A minibinder against a Bacillaceae exosporium protein

A phenylalanine on one strand of the target is this site's most distinctive residue, with leucines, a loop proline and a glutamate nearby. The target is the exosporium leader peptide protein from Bacillaceae, possibly just one domain of it, and the binder is a helical, 68-residue minibinder. All structures and binding outcomes here come from computation rather than experiment.

Target sequence: MVTVKSFSFNEAAIGSFSLPLTLPAGQEFFLTSIIASNIAPGDQLKFDGTIGWSVNAVLPGLAELIIRIRRGSSTGPVVFETSDNLFLSVNLGGSLLGNITTSVNHAEIAQVGTPTSETYFLTARFQNLLNIGTTSIVGPVHFSGTVYGP

Starting binder: NNVREFLRSGRASERTRRQLAEMIIDTMAFFGVLTREELEAMTLYELVDLYMESGPYLAEKMAEARRQ

The predicted pose of the binder on its target:
């Protein structure tokens, strides 16, 4: 049986002052962070995130969002990376606007030598793989971290 | 070229490759860049290169079509 030692989260809801964010492709951006507290050697860490994003394209194409969890700073070591894709295909007379919500899940065993707290950073980078258009984080953006002990 | 890196990576599944080829062929055939038969004879990399080269022309055609 495991016990919850620490839980923290941050979010930006749809319609909040911080969203939407129109971001140029190719550049990694900090979205939010959480503090994982009371981490002891061998504890389990669980991270969960939700990112709503959209593409407005001029041609049928393919966009990619690359999502990372980094430790310590927004440029610190990557502890988890994943991606999601959005196809925008031709619909004669239709819209070239896509909207998707991407979920991320990651678990790891804490690799600390002594009990500590760590800040984990959620980042995203758009890759406009094929096409010209706008890419935006439209929300929700939610990121949580949980520390489990014995 | 982000597309070429994506296609060489493990992130580009066979389904994704086929969908990409079909999307490009449909768009270019619709606007008359080449015939469907000519496009279907091309490799995926050739299709991507041609689609990117045709981008400005296709973007204008798409904008015209959407206004009608």
């Amino acid at each position: 049986m495991v016990t919850v030692k620490s839980f923290s989260f941050n979010e930006a809801a749809i319609g909040s002052f911080s969203l939407p964010l129109t971001l140029p492709a190719g550049q990694e951006f900090f979205l939010t962070s959480i503090i994982a507290s009371n981490i002891a050697p061998g504890d389990q860490l669980k991270f969960d995130g939700t990112i709503g994003w959209s593409v407005n394209a001029v041609l049928p194409g393919l966009a990619e969002l690359i999502i990372r969890i980094r430790r310590g700073s927004s440029t610190g070591p990557v502890v988890f990376e994943t991606s999601d894709n959005l196809f925008l295909s031709v619909n004669l007379g239709g819209s070239l606007l896509g909207n998707i919500t991407t979920s991320v899940n990651h678990a790891e065993i804490a690799q600390v030598g002594t009990p500590t707290s760590e800040t984990y950073f959620l980042t995203a980078r758009f890759q406009n793989l094929l096409n010209i258009g706008t890419t935006s984080i439209v929300g929700p953006v939610h990121f949580s971290g949980t520390v489990y002990g014995p | 070229n982000n597309v070429r890196e994506f296609l060489r990576s493990g992130r580009a599944s066979e389904r994704t490759r086929r969908q990409l080829a079909e999307m490009i062929i449909d768009t270019m055939a619709f606007f008359g860049v080449l015939t469907r038969e000519e496009l279907e004879a091309m490799t995926l990399y050739e299709l991507v290169d041609l689609y990117m080269e045709s981008g400005p022309y296709l973007a204008e055609k798409m904008a015209e079509a959407r206004r009608q």

Every change is in the binder, and each design is compared with the working design, the best so far.

What would you expect p.Arg11Glu/p.Leu58Ile to do to binding?

Prediction: Probably weaken it. In the working design, loop residue Arg11 forms a salt bridge with target Glu64, and Leu58 in helix 4 rests against target Leu59. The variant cannot be placed reliably. Putting a negative charge opposite Glu64 is a plausible cause, though Ile58 may share the blame.

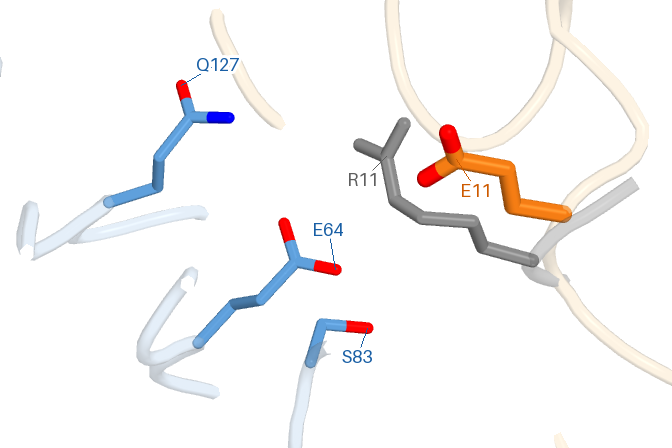
The p.Arg11Glu change, laid onto the earlier pose near target Glu64, Ser83 and Gln127, with the old side chain gray, the new one orange and target residues blue. These views use one predicted model apiece and draw its polar contacts as dashes; the text counts only contacts that most of the models share.

Does p.Phe6Leu/p.Tyr51Asp weaken the interaction?

Prediction: Yes, greatly. Phe6 in helix 1 lies against target Leu62, Glu64 and Leu129. Tyr51 in helix 4 touches target Leu130 and hydrogen-bonds to the backbone of target Pro60. With both rings gone, no dependable pose emerges, and the two effects cannot be separated here.

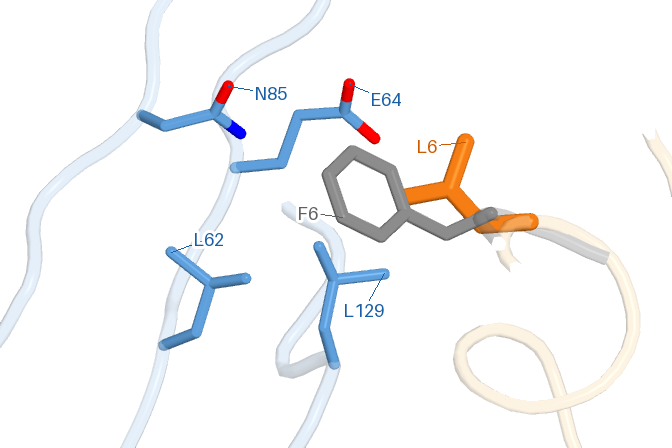
The p.Phe6Leu change, laid onto the earlier pose near target Leu62, Glu64 and Leu129.

Could p.Leu20Phe/p.Met23Leu boost affinity for the target?

Prediction: No, it likely reduces binding. Both original helix 2 residues touch target Phe87, and Met23 also reaches Pro60 and Gly61. The variant's placement is uncertain. The replacements are still hydrophobic, so shape may be the difficulty.

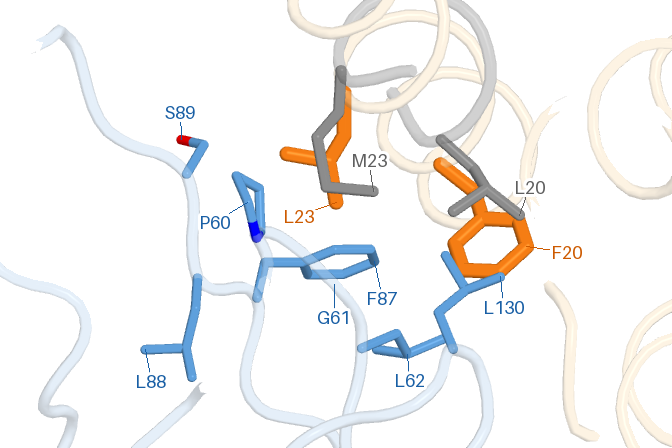
The p.Leu20Phe/p.Met23Leu changes near target Pro60, Gly61 and Phe87.

What is the expected outcome of p.Leu20Phe alone?

Prediction: Probably diminished binding. Losing the leucine that meets target Phe87 is enough to leave the pose in doubt, even with Met23 intact. An aromatic ring may be too bulky for this space.

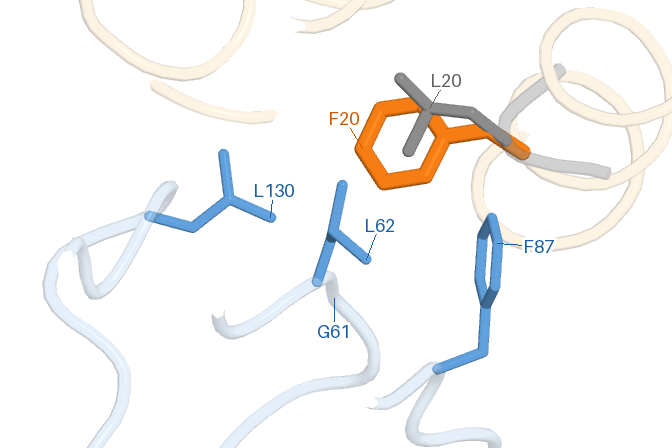
The p.Leu20Phe change near target Leu62, Phe87 and Leu130.

What, if anything, would you expect from p.Asn2Asp?

Prediction: Probably little change in binding. Asn2, at the start of helix 1, only grazes target Gln127 and Leu129. Aspartate brushes these and Asn128, contacts apparently too light for its charge to matter. The working design keeps Asn2.

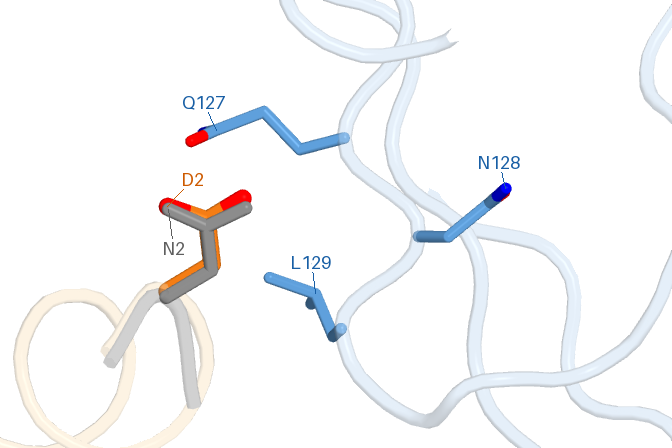
The p.Asn2Asp change near target Gln127, Asn128 and Leu129.

Does p.Tyr51Gly loosen the binder's hold?

Prediction: Yes, severely. Glycine can supply neither the hydrogen bond to the backbone of target Pro60 nor the contact with Leu130, and no trustworthy pose results. Both replacements for Tyr51 lack its ring and hydroxyl, suggesting that it serves as an anchor. Glycine may also destabilize the helix.

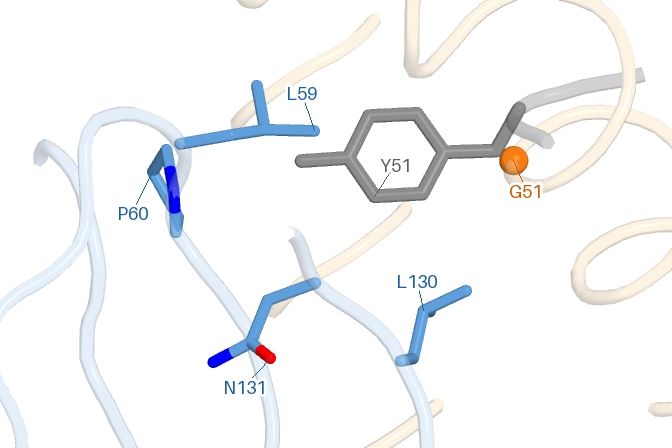
The p.Tyr51Gly change near target Pro60, Leu130 and Asn131.

Could p.Arg66Asn strengthen binding?

Prediction: No, binding likely stays level. Arg66, near the end of helix 4, skims target Gly94, Ser95 and Leu96. Asparagine instead hydrogen-bonds to the backbone of Gly93 and Gly94. Bonds at an exposed edge may do little more than replace bonds to water. The change is not kept.

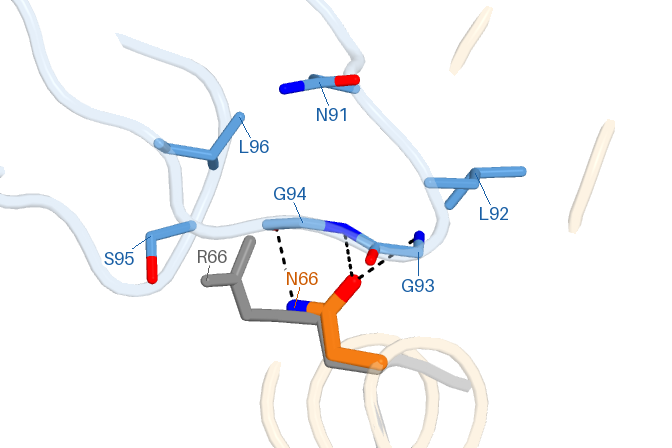
The p.Arg66Asn change near target Gly93, Gly94, Ser95 and Leu96.

What is the expected outcome of p.Phe6Leu by itself?

Prediction: Probably weaker binding. The complex has no convincing arrangement, perhaps because leucine cannot span target Leu62, Glu64 and Leu129 as the broad ring does. The setback is smaller than with p.Phe6Leu/p.Tyr51Asp, implying that Asp51 adds a cost of its own.

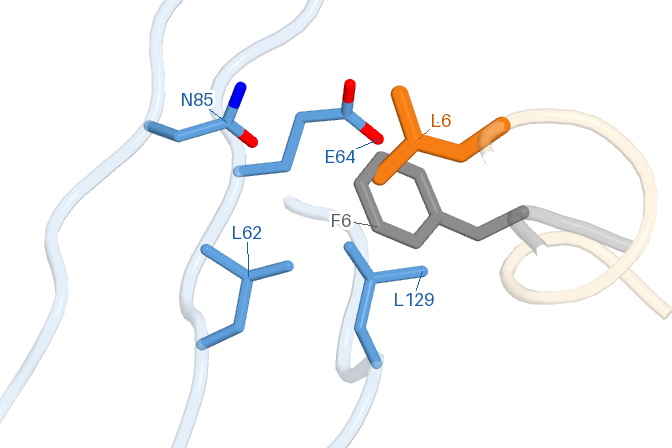
The p.Phe6Leu change, alone, near target Leu62, Glu64, Asn85 and Leu129.

How would you expect p.Asn2Ser to affect binding?

Prediction: Probably hardly at all. Serine makes glancing contact with target Asn128 and Leu129, where asparagine brushes Gln127 and Leu129. This lightly engaged position seems to tolerate small polar residues, and Asn2 stays.

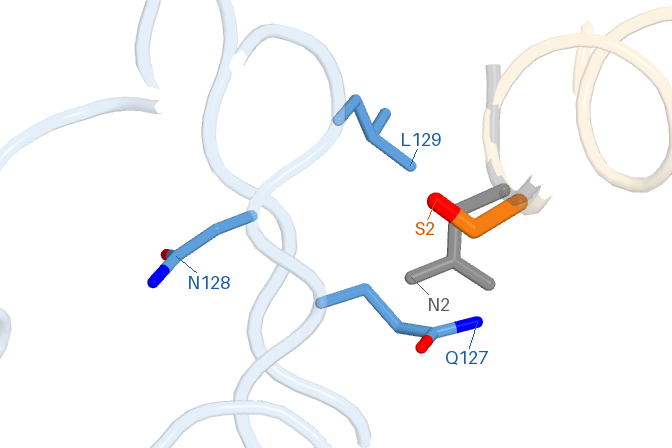
The p.Asn2Ser change near target Gln127, Asn128 and Leu129.

Does p.Val3Ile/p.Gln19Arg weaken the interaction?

Prediction: No, it tightens markedly. In helix 1, Val3 touches target Leu130, whereas the larger Ile3 settles against Leu129. In helix 2, Arg19 lies against target Phe87, as Gln19 does. Isoleucine offers more hydrophobic surface, and arginine's flat, charged tip can pair well with an aromatic ring. Either could explain the gain, since neither is tried alone. Both changes enter the working design.

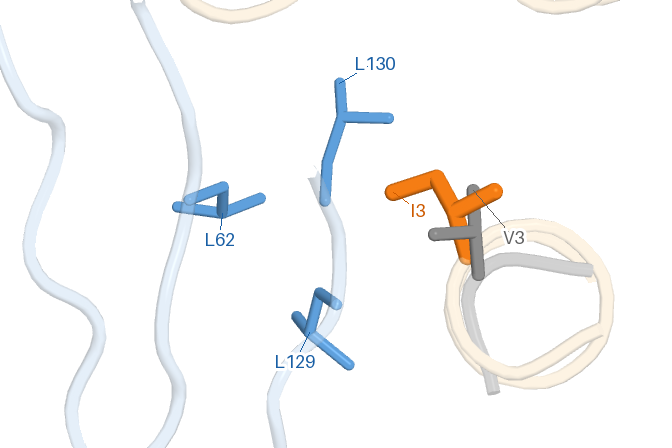
The p.Val3Ile change near target Leu62, Leu129 and Leu130.

Could p.Leu20Tyr/p.Met23Trp raise affinity?

Prediction: No, it likely lowers it sharply. In the working design, Leu20 meets target Phe87, and Met23 lies over Pro60 and Gly61. The variant finds no reliable pose. Two large rings may overcrowd this face of helix 2, although their separate shares are unknown.

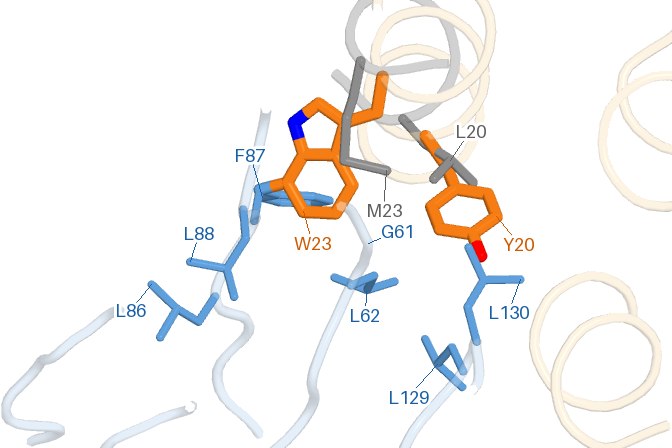
The p.Leu20Tyr/p.Met23Trp changes near target Gly61, Leu62 and Phe87.

What binding outcome is expected for p.Leu20Trp?

Prediction: Probably much weaker binding. Tryptophan replaces the leucine beside target Phe87, and the binder's position becomes uncertain. Every design with an aromatic residue here fares worse, which points to limited room.

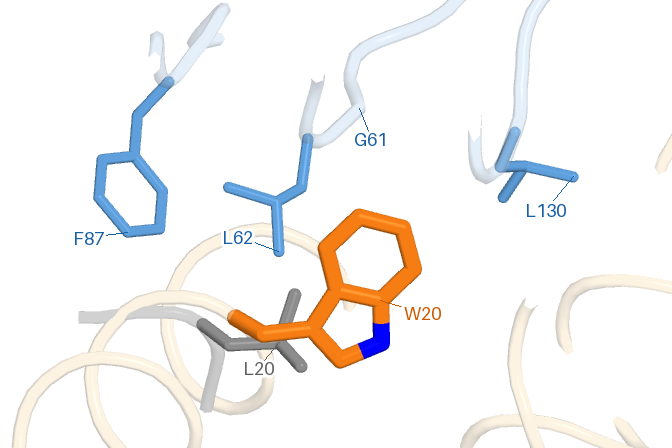
The p.Leu20Trp change near target Gly61, Leu62 and Phe87.

What would you expect p.Met23Glu to do?

Prediction: Probably weaken binding. Glutamate gives up methionine's contacts with target Pro60 and Gly61, instead touching Phe87 and hydrogen-bonding to Ser89. Binder Tyr51 gains a hydrogen bond to target Asn131. However, binder Thr16 leaves Phe87, and binder Asn2 loses the contact with Leu129 and the bond to the Asn128 backbone that it makes in the working design. The new polar bonds apparently cannot repay these losses and the cost of a charge among nonpolar neighbors. Met23 stays.

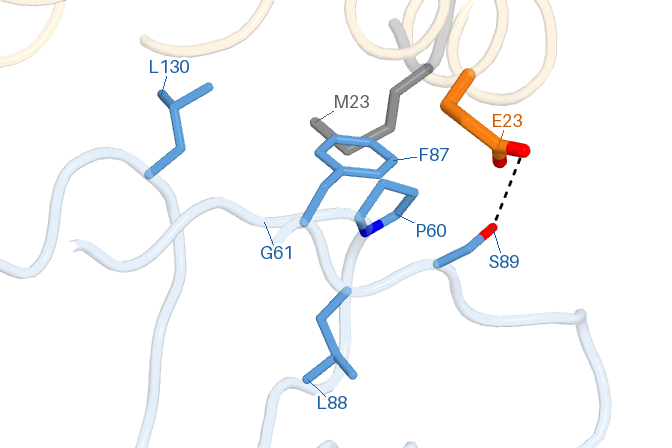
The p.Met23Glu change near target Pro60, Gly61, Phe87 and Ser89.

Does p.Phe30Arg weaken the interaction?

Prediction: No, it tightens. Phe30 in helix 2 rests on target Leu92, while arginine only grazes Val90. Binder Phe31 also parts from Leu92, and binder Met62 gains contact with target Pro60. These contacts do not clearly explain the improvement, though arginine may suit a partly exposed position or let the binder settle differently. The change joins the working design.

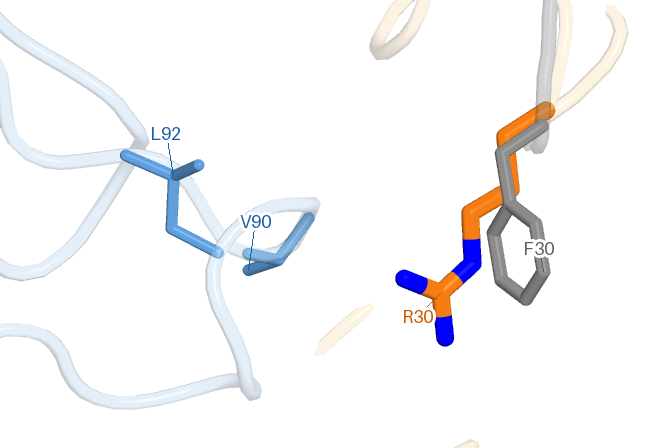
The p.Phe30Arg change near target Val90 and Leu92.

Could p.Thr27Trp enhance binding?

Prediction: No, it likely reduces it greatly. Thr27 in helix 2 sits against target Pro60, and tryptophan keeps that contact while reaching Leu92. Hydrogen bonds appear from binder Tyr51 to target Asn131 and from binder Arg66 to the Gly94 backbone. Meanwhile, binder Asn2 loses its bond to the Asn128 backbone, and binder Met62 leaves Pro60. The ring may push the binder out of its preferred position, though the contacts alone hardly explain so large a drop.

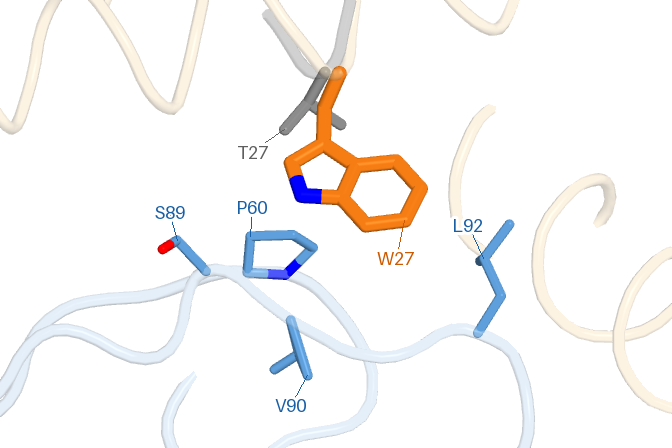
The p.Thr27Trp change near target Pro60, Val90 and Leu92.

What is the expected outcome of p.Leu58Lys/p.Met62Leu?

Prediction: Probably diminished binding. In helix 4, Leu58 and Met62 both cover target Leu59, and Met62 also touches Pro60. Neither replacement keeps a stable contact with the target. Binder Tyr57 now meets Leu59, Leu20 meets Leu62 and Ile24 meets Leu130, apparently without making up the loss. Lysine's charge or leucine's shorter reach could be responsible.

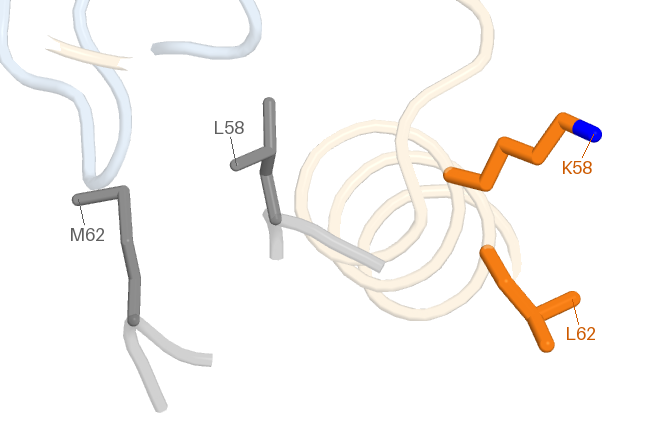
The p.Leu58Lys/p.Met62Leu changes, with the old binder laid onto the new pose and no target residue close enough to draw.

The best design overall carries p.Val3Ile/p.Gln19Arg/p.Phe30Arg. It is predicted to bind far better than the starting binder, and its interface is modelled with confidence.

Final binder: NNIREFLRSGRASERTRRRLAEMIIDTMARFGVLTREELEAMTLYELVDLYMESGPYLAEKMAEARRQ

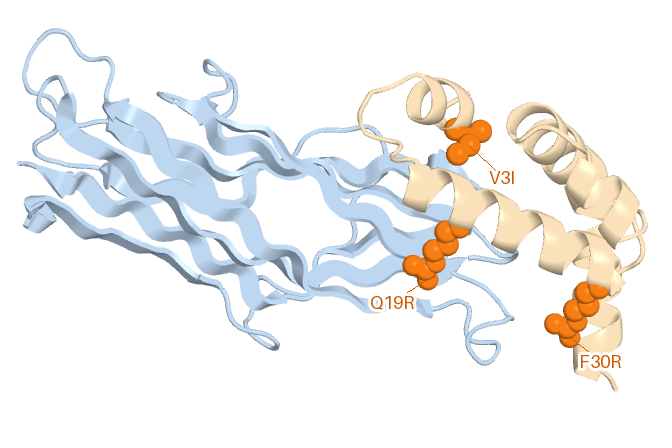
The final complex, with the target pale blue, the binder pale orange and the side chains that differ from the start as orange spheres.

For this target, the predictions favor closely fitted hydrophobic side chains supported by a few polar contacts. Binder position 6 prefers phenylalanine, spanning target Leu62, Glu64, Asn85 and Leu129. Position 51 prefers tyrosine, which bonds to the Pro60 backbone and joins binder Met52 against Leu130. Around target Phe87 and Pro60, the favored binder residues are a medium-sized Leu20, a flexible, nonpolar Met23 and a small Thr27, with Thr16 alongside. Ile3 and Arg19 are favored as a pair, and arginine is preferred to phenylalanine at position 30.

On evidence from paired changes only, it also seems best to keep binder Arg11 opposite target Glu64, and Leu58 and Met62 over target Leu59. Position 66 accepts asparagine. Position 2 accepts small polar residues in the starting binder, but these are untested once Asn2 bonds to the target's Asn128 backbone.

The predictions argue against aromatic rings at position 20, tryptophan at 27, glutamate at 23, and shrinking the side chains at 6 or 51. Designs that add hydrogen bonds here are not predicted to bind better for it, so preserving the fit comes first.